Nanobody mutations against Rv2669

The target is Rv2669, an uncharacterized N-acetyltransferase from Mycobacterium tuberculosis. The site is a largely nonpolar patch of helices and connecting loop near its N-terminus, and the binder is a 118-residue nanobody. All structures and binding effects here are computed estimates that no experiment has checked.

Target sequence: MTDADELAAVAARTFPLACPPAVAPEHIASFVDANLSSARFAEYLTDPRRAILTARHDGRIVGYAMLIRGDDRDVELSKLYLLPGYHGTGAAAALMHKVLATAADWGALRVWLGVNQKNQRAQRFYAKTGFKINGTRTFRLGAHHENDYVMVRELV

Starting nanobody: QVQLQESGGGLVQAGGSLRLSCAASAAITDDVYVGWYRQAPGKERAAAAAAYGEDYTTAADSVKGRFTISRDNAKNTVYLQMNSLKPEDTAVYYCAALSFSGGPKVYWGQGTQVTVSS

A model of the two together, with the target as the first chain:
């Protein structure tokens, strides 16, 4: 089993549960097929503008984060997911530490992310790790538009 | 190829309870996302509750604490326990399964009507 295969399996298990209730399962399936397949993770793993960071337990990937290197020393935290059994275990904080260390190694001035306005648990985690709300945006998932906060952490 | 069949709907008084069942024609493995969706008159279909594996479940805010999804993999069955029912819970309830084996696939049941009277 390759890391791409293992990441795709984790993504398929985590992404649907992060979706708002209004999102049809067909849109979830379409997004996973187009963006979170093993072939797509193989591309992400080799893209010089991306980094994938993993949380592991007993040698198995139990969570992952993806960074995308932007212009002007901005870095997007585009994904951060854990398998359900690993919430509240410190794994999310450990994964965020790897995220921030990698962004700092890239010379980033700031890390930013989008989080659904209704996802208060994720927002509290990001606030606890130093992110602050800095704006809003819409996020499209199939035919639905979802409202996000844009949250930012300054690194310097 | 997976067929889902709901049962357990009906008419119930406000404050009452119902238990919906969804029988699957093929094995529901731990890798399958399963959910109960509902469509009230004039509304879009939306998730009421979902489960992934044995240990992880979610519920919509409007039913949190009142609805509990569970699954019995030995019987290929998913359940929705609905307590403290309100008239606004009136809807057609659908079971859905989202499988990622061999690419993402969505399977729907035919729906079962739940009517909560005052």
């Amino acid at each position: 089993m390759t890391d791409a295969d293992e990441l795709a399996a984790v993504a398929a298990r985590t992404f649907p549960l992060a979706c708002p209730p209004a999102v049809a399962p067909e849109h979830i399936a379409s997004f996973v097929d187009a963006n979170l397949s093993s072939a797509r993770f193989a591309e992400y793993l080799t893209d010089p503008r991306r980094a994938i960071l993993t949380a592991r337990h007993d040698g198995r990937i139990v969570g992952y984060a993806m960074l995308i290197r932007g212009d002007d020393r901005d870095v997007e935290l585009s994904k951060l997911y854990l398998l359900p059994g690993y919430h509240g275990t410190g794994a999310a904080a450990a994964l965020m530490h790897k995220v921030l260390a990698t962004a700092a190694d890239w010379g980033a001035l700031r890390v930013w992310l989008g989080v659904n306005q209704k996802n208060q648990r994720a927002q509290r985690f990001y606030a606890k790790t130093g992110f602050k709300i800095n704006g809003t945006r819409t996020f499209r998932l199939g035919a639905h538009h979802e409202n996000d906060y844009v949250m930012v952490r300054e690194l310097v | 190829q997976v067929q889902l069949q709901e049962s357990g709907g009906g008419l119930v008084q406000a404050g009452g309870s119902l238990r919906l069942s969804c029988a699957a024609s093929a094995a529901i493995t731990d890798d399958v996302y399963v959910g109960w969706y509902r469509q009230a008159p004039g509304k879009e279909r939306a998730a009421a509750a979902a489960a992934y594996g044995e240990d992880y479940t979610t519920a919509a805010d409007s039913v949190k604490g009142r609805f509990t999804i569970s699954r019995d993999n030995a019987k290929n069955t998913v359940y929705l326990q609905m307590n403290s029912l309100k008239p606004e819970d009136t809807a057609v309830y659908y079971c859905a399964a989202l499988s990622f084996s061999g690419g993402p696939k969505v399977y729907w049941g035919q729906g079962t009507q739940v009517t909560v009277s005052s």

Numbering runs sequentially along each chain, without an antibody scheme, and every mutation is in the binder. Initially, binder Tyr33 in CDR1 and Tyr52 and Tyr56 in CDR2 gather around target Leu17. The CDR3 residues Leu98, Phe100, Pro104 and Val106 cover target side chains from Ala12 to Asp33, while the framework meets target Pro21, Pro25 and Glu26. Each step mutates the best design so far and is compared with it.

1. What happens with p.Tyr52Pro in CDR2 and p.Leu98Phe in CDR3? Prediction: The effect is strongly negative. Tyr52 originally lies against target Arg13 and Leu17, and Leu98 against target Ile28 and Ala29; the variant has no reliable placement. Proline may distort the loop or phenylalanine may crowd the helix, but the two cannot be separated.

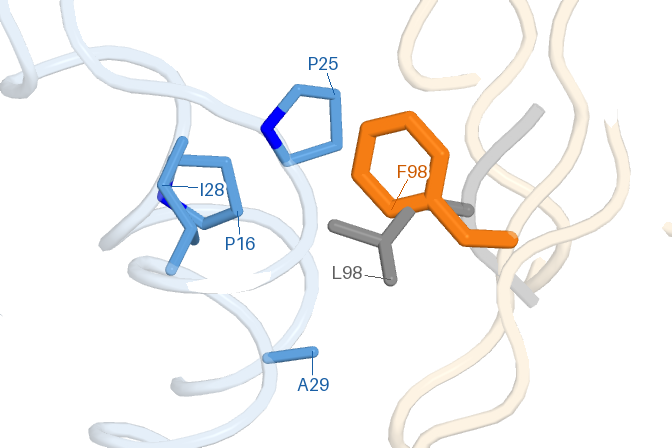
The p.Leu98Phe mutation near target Pro25, Ile28 and Ala29, with the old side chain gray, the new one orange and target residues blue. Throughout, dashed lines are the polar contacts of just the one model drawn; some don't hold up in repeat predictions, and the text doesn't count them.

2. How do p.Asp31Ala and p.Tyr33Arg in CDR1 fare with p.Tyr56Ala in CDR2? Prediction: The modelled interface deteriorates. The binder shifts, and Arg33 trades tyrosine's packing on target Pro16 and Leu17 for contact with Pro21 and Ile28, plus hydrogen bonds to the Pro20 and Pro21 backbone. Ala56 gives up target Leu17 and Pro84, and Ala31 loses a faint touch on target Arg13. The new bonds apparently fail to repay the lost aromatic packing.

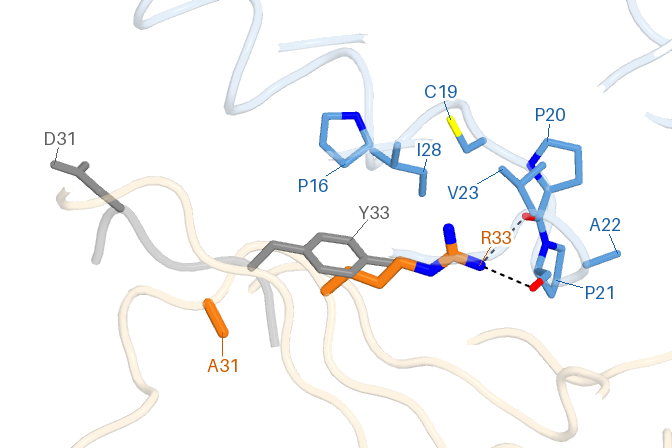
The p.Tyr33Arg and p.Asp31Ala mutations with target Pro16, Pro20, Pro21 and Ile28.

3. What follows from p.Phe100Tyr and p.Val106Ile, both in CDR3? Prediction: The effect is large and negative. Phe100 had covered target Ala12, Pro16 and Val32, and Val106 target Pro25 and Glu26. No dependable pose emerges, so a hydroxyl on a nonpolar patch and extra bulk at 106 are both suspects.

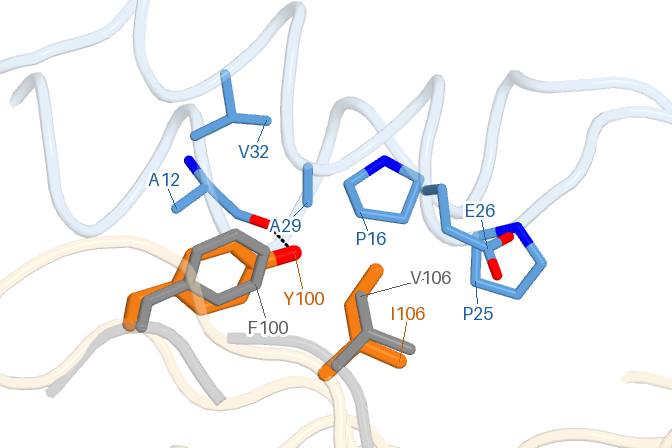
The p.Phe100Tyr and p.Val106Ile mutations with target Ala12, Pro16, Pro25 and Val32.

4. What do p.Thr57Ala and p.Thr58Asp in CDR2 do alongside p.Leu98Ile? Prediction: The modelled interface improves, and all three mutations are carried forward. Positions 57 and 58 make no lasting target contact before or after. Ile98 keeps target Ile28 and exchanges Ala29 for Pro25. Branching nearer the backbone may suit this spot, though no single mutation can take the credit.

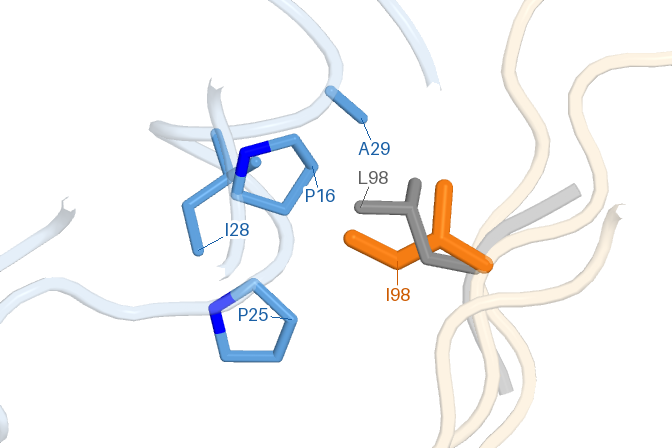
The p.Leu98Ile mutation with target Pro25, Ile28 and Ala29.

5. What is the effect of p.Ala50Leu in CDR2? Prediction: It is negative. Ala50 just grazes target Leu17, and the larger leucine finds no steady contact. The added bulk may disturb neighboring binder residues while covering nothing on the target.

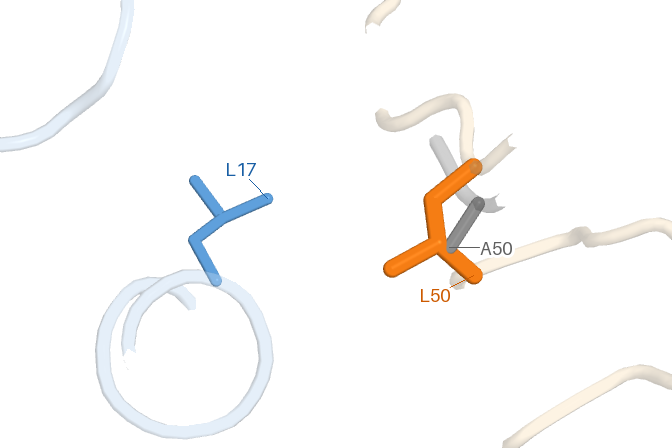
The p.Ala50Leu mutation beside target Leu17.

6. How does the design respond to p.Tyr52Asn? Prediction: The effect is about neutral, and the mutation is not kept. Tyr52 by now touches target Ala12, Arg13 and Leu17, whereas asparagine retains only Leu17. The binder shifts and its Asp31 settles against target Arg13, perhaps compensating for the missing ring.

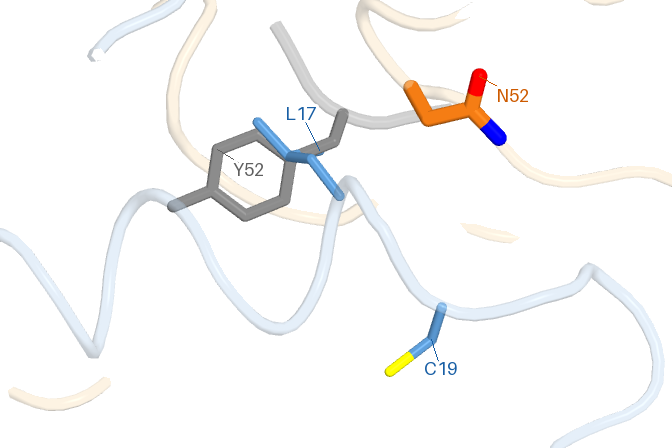
The p.Tyr52Asn mutation near target Leu17 and Cys19, with the old binder overlaid on the new pose.

7. What comes of pairing p.Tyr52Arg with p.Val106Tyr? Prediction: The modelled interface deteriorates sharply. The variant cannot be placed with confidence. Arginine would bring positive charge beside target Arg13, and tyrosine needs more room than valine occupies against target Pro25 and Glu26; either could be responsible.

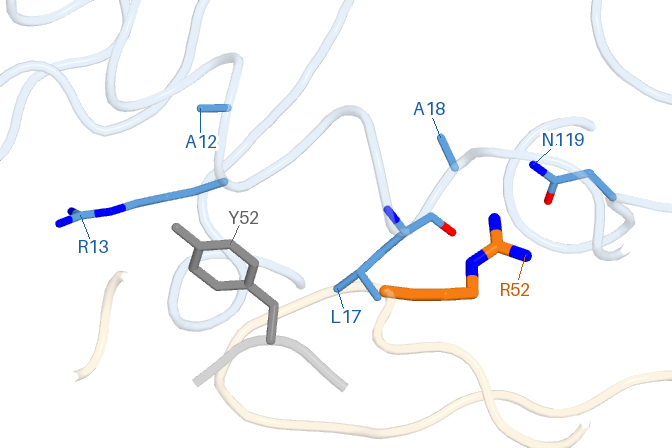
The p.Tyr52Arg mutation near target Ala12, Arg13 and Leu17, overlaid on the earlier pose.

8. What about p.Tyr33Val, p.Tyr56Asn and p.Phe100Leu together? Prediction: The effect is strongly negative. The original rings meet target Pro16 and Leu17, Pro84, and Ala12 and Val32, respectively. Shrinking one in every CDR probably removes too much packing surface, although no trustworthy pose remains to show this.

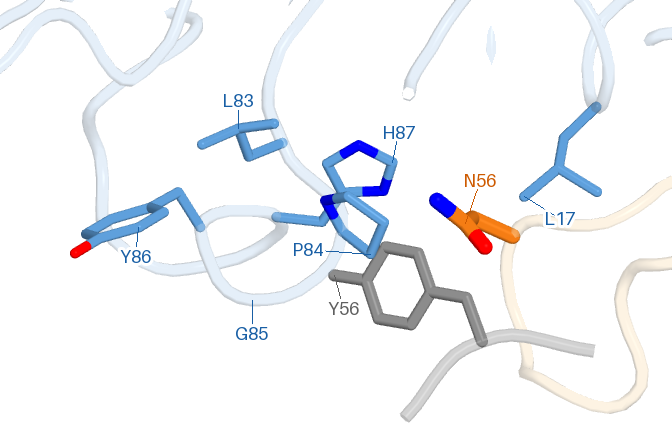
The p.Tyr56Asn mutation near target Leu17 and Pro84, overlaid on the earlier pose.

9. How do p.Asp31Glu, p.Tyr56Ser and p.Val106Glu perform? Prediction: The modelled interface deteriorates greatly. Asp31 had only brushed target Arg13, and Tyr56 had rested on target Pro84. Replacing Val106 with glutamate could repel neighboring target Glu26, but with several mutations and an uncertain pose this is conjecture.

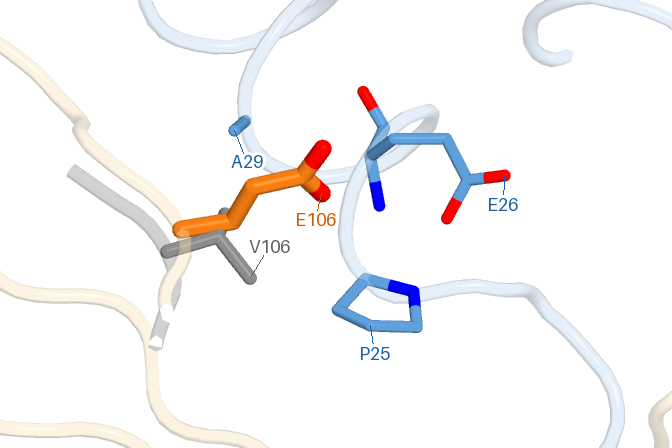
The p.Val106Glu mutation with target Pro25, Glu26 and Ala29.

10. What results from p.Tyr52Trp with p.Phe100Ile? Prediction: The effect is negative. In a shifted pose, Trp52 keeps target Leu17 and reaches Ile28 but leaves Ala12 and Arg13, while Ile100 keeps target Ala12 and loses Val32. Binder Tyr33 and Tyr37 gain hydrogen bonds to the target backbone as binder Ala47 loses its bond to target Pro21. The new shapes seem to fit less well as a pair.

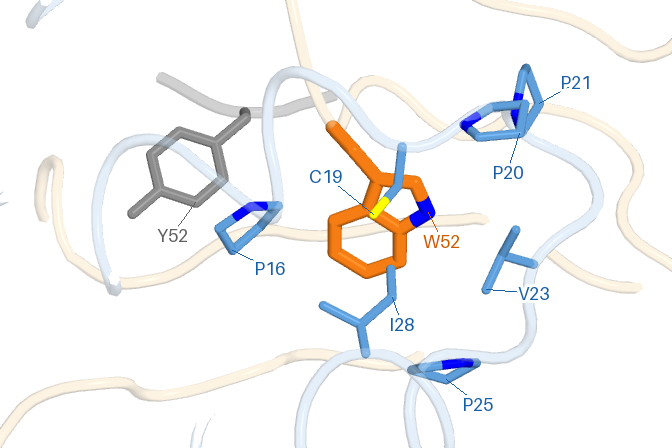
The p.Tyr52Trp mutation near target Pro16, Cys19 and Ile28, with the old binder overlaid on the new pose.

11. What does p.Ile98Val do? Prediction: The effect is positive, and valine is carried forward. One methyl group smaller, it keeps target Pro25 and releases Ile28, which binder Tyr33 takes up in place of Leu17. Binder Tyr52 gains target Pro16 and a hydrogen bond to the Ala12 backbone, although binder Ala47 loses its bond to target Pro21. The smaller side chain plausibly lets the surrounding rings seat better.

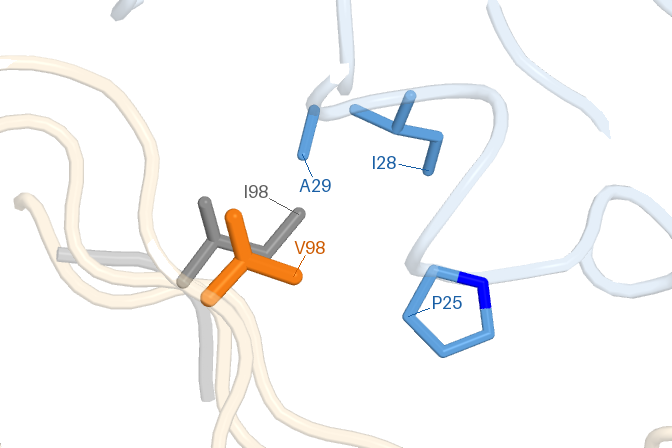
The p.Ile98Val mutation with target Pro25, Ile28 and Ala29.

12. How do p.Tyr33Trp and p.Tyr52Phe work together? Prediction: The modelled interface improves, making this the best design so far. Trp33 retains target Pro16 and Ile28 and adds Cys19. Phe52, lacking the hydroxyl, forfeits the bond to target Ala12 but still covers Arg13, Pro16 and Leu17. Binder Val98 also reaches target Ala29. Broader nonpolar packing may outweigh the lost bond, though the credit belongs to the pair.

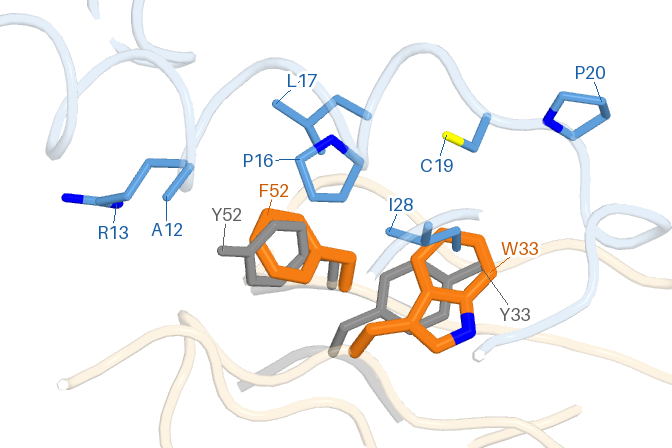
The p.Tyr33Trp and p.Tyr52Phe mutations with target Arg13, Pro16, Leu17, Cys19 and Ile28.

13. What happens with p.Tyr56Trp and p.Phe100Glu? Prediction: A large negative effect follows. Tyr56 by now lies on target Leu17 and hydrogen-bonds to the Cys19 backbone, while Phe100 spans target Ala12, Pro16, Ile28 and Val32. The variant has no credible pose. Burying a charge on that nonpolar patch would be costly, and tryptophan lacks tyrosine's hydroxyl.

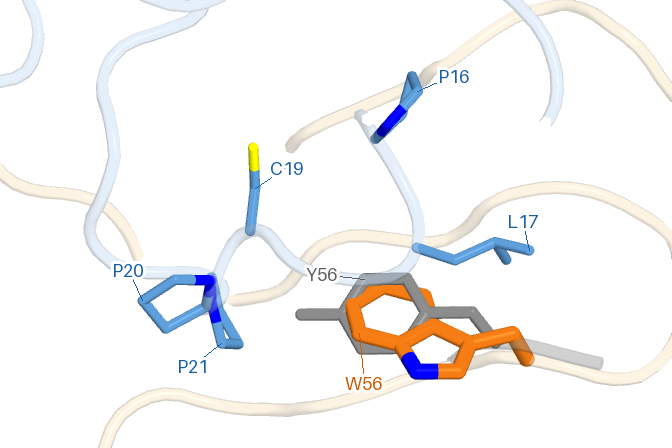
The p.Tyr56Trp mutation near target Leu17 and Cys19, overlaid on the earlier pose.

14. What is the outcome of p.Trp33Tyr, p.Ala50Ile and, at the base of CDR3, p.Ala96Pro? Prediction: The modelled interface deteriorates severely. Beforehand, Trp33 meets target Pro16, Cys19 and Ile28, Ala50 sits against target Pro21, and Ala96 skims target Pro25. No reliable pose survives. Tyrosine served at 33 earlier, so crowding at 50 or backbone strain at 96 seems likelier.

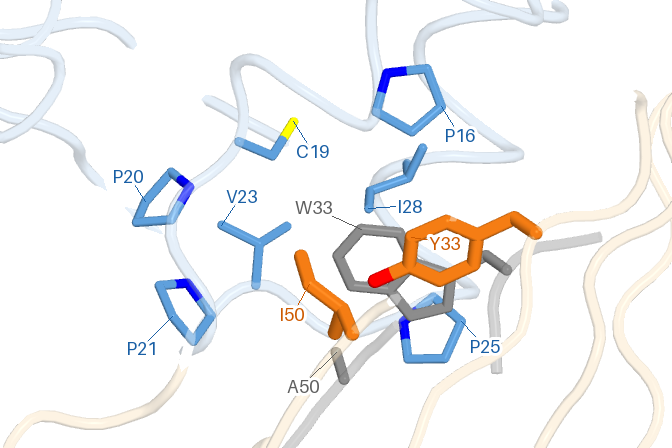
The p.Trp33Tyr and p.Ala50Ile mutations with target Pro16, Cys19, Pro21 and Ile28.

15. How does p.Phe100Gly fare alone? Prediction: The effect is strongly negative. Of the target patch formed by Ala12, Pro16, Ile28 and Val32, glycine only grazes Ala12. The binder shifts, bringing its Asp30 and Asp31 onto target Pro84, while its Trp33 loses target Cys19 and its Phe52 loses target Arg13 and Pro16. The ring at 100 appears to anchor the whole arrangement.

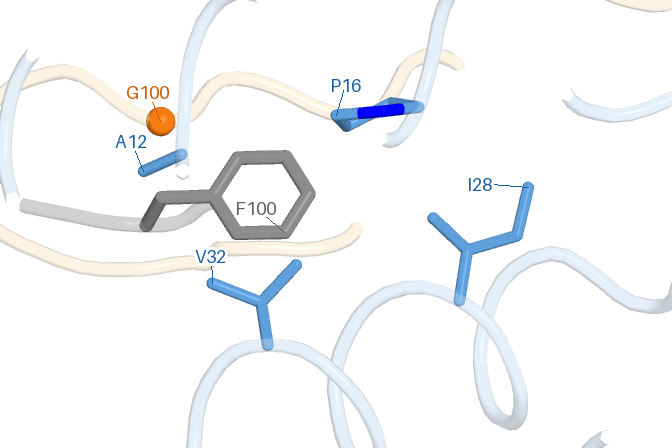
The p.Phe100Gly mutation with target Ala12, Pro16, Ile28 and Val32.

16. What does p.Phe52Ile change? Prediction: The modelled interface deteriorates markedly. Isoleucine keeps target Arg13 and Leu17 but misses Pro16. Despite new contacts elsewhere, binder Trp33, Ala50 and Phe100 lose target Cys19, Pro21 and Ile28, respectively. Since asparagine was tolerated in an earlier design, the cause may be isoleucine's branched shape or the changed neighbors, rather than ring loss alone.

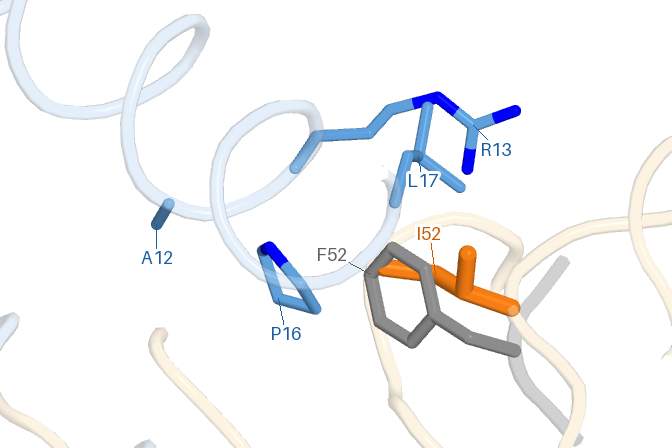
The p.Phe52Ile mutation with target Arg13, Pro16 and Leu17.

17. What comes of p.Trp33Tyr, p.Ala50Thr and p.Val106Tyr? Prediction: The effect is heavily negative. The ring reaching target Cys19 shrinks, while the side chains facing target Pro21 and Pro25 grow. Crowding is plausible, but without a dependable pose the contacts cannot explain the result.

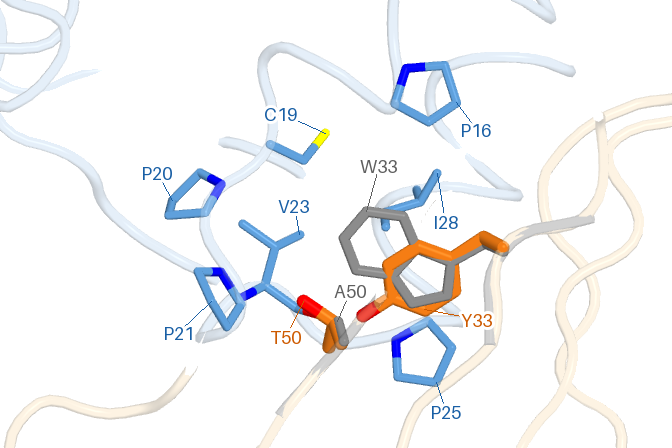
The p.Trp33Tyr and p.Ala50Thr mutations near target Pro16, Cys19 and Pro21, overlaid on the earlier pose.

18. How does the design respond to p.Asp58Pro and p.Phe100Tyr? Prediction: The modelled interface deteriorates greatly. Asp58 has come to rest against target Pro21, whereas proline only brushes Pro21 and Leu17. Tyr100 keeps target Ala12 and Val32 but loses Pro16 and Ile28. The binder shifts, and its Trp33 leaves target Cys19 and Ile28. Gains including a salt bridge between binder Asp55 and target Arg13 apparently cannot offset this.

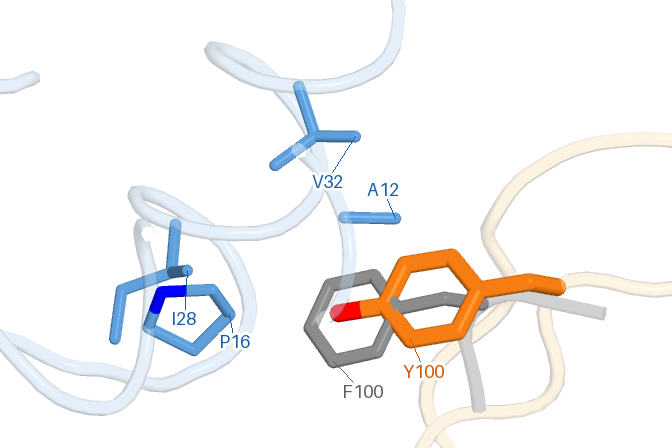
The p.Phe100Tyr mutation with target Ala12, Pro16, Ile28 and Val32.

The best design overall comes from step 12 and carries p.Tyr33Trp, p.Tyr52Phe, p.Thr57Ala, p.Thr58Asp and p.Leu98Val. Its interface is modelled with confidence and is predicted to be far better than the starting one.

Final nanobody: QVQLQESGGGLVQAGGSLRLSCAASAAITDDVWVGWYRQAPGKERAAAAAAFGEDYADAADSVKGRFTISRDNAKNTVYLQMNSLKPEDTAVYYCAAVSFSGGPKVYWGQGTQVTVSS

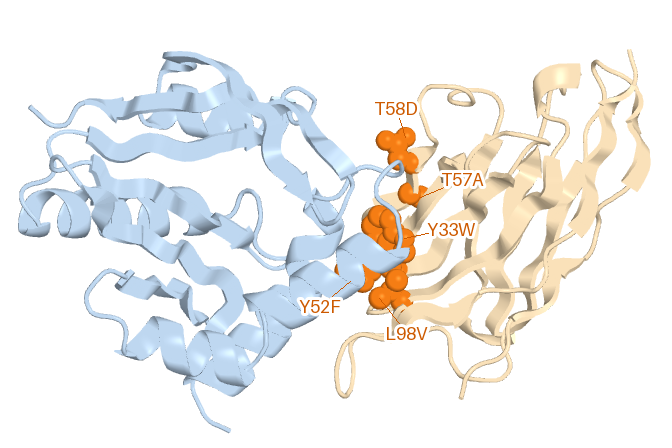
The final complex, with the target pale blue, the binder pale orange and side chains that differ from the start as orange spheres.

For this target, the predictions favor aromatic rings clustered around its Pro16 and Leu17. Binder Phe100 covers target Ala12, Pro16, Ile28 and Val32, and every variant replacing it fares worse, although only glycine is tested alone. Trp33 and Phe52 are favored as a pair. Tyr56 offers both packing and a bond to the target Cys19 backbone, though its replacements all come with other mutations.

Beside these rings, the predictions favor small nonpolar side chains in the binder: valine at 98 and alanine at 50, with Val106 left against target Pro25 and Glu26. Other binder residues complete the interface untested: Tyr37 and Trp108 on target Pro25, Pro104 on target Ala29, Val32 and Asp33, a hydrogen bond from Trp108 to target Glu26, and a salt bridge from Asp61 to target Lys118.

The clearest mutations to avoid are glycine at 100, isoleucine at 52 and leucine at 50. Combined mutations also caution against new prolines, extra bulk at 106 and charge at 33, 52, 100 or 106. Throughout, the predictions tend to favor close nonpolar packing over polar bonds gained at its expense.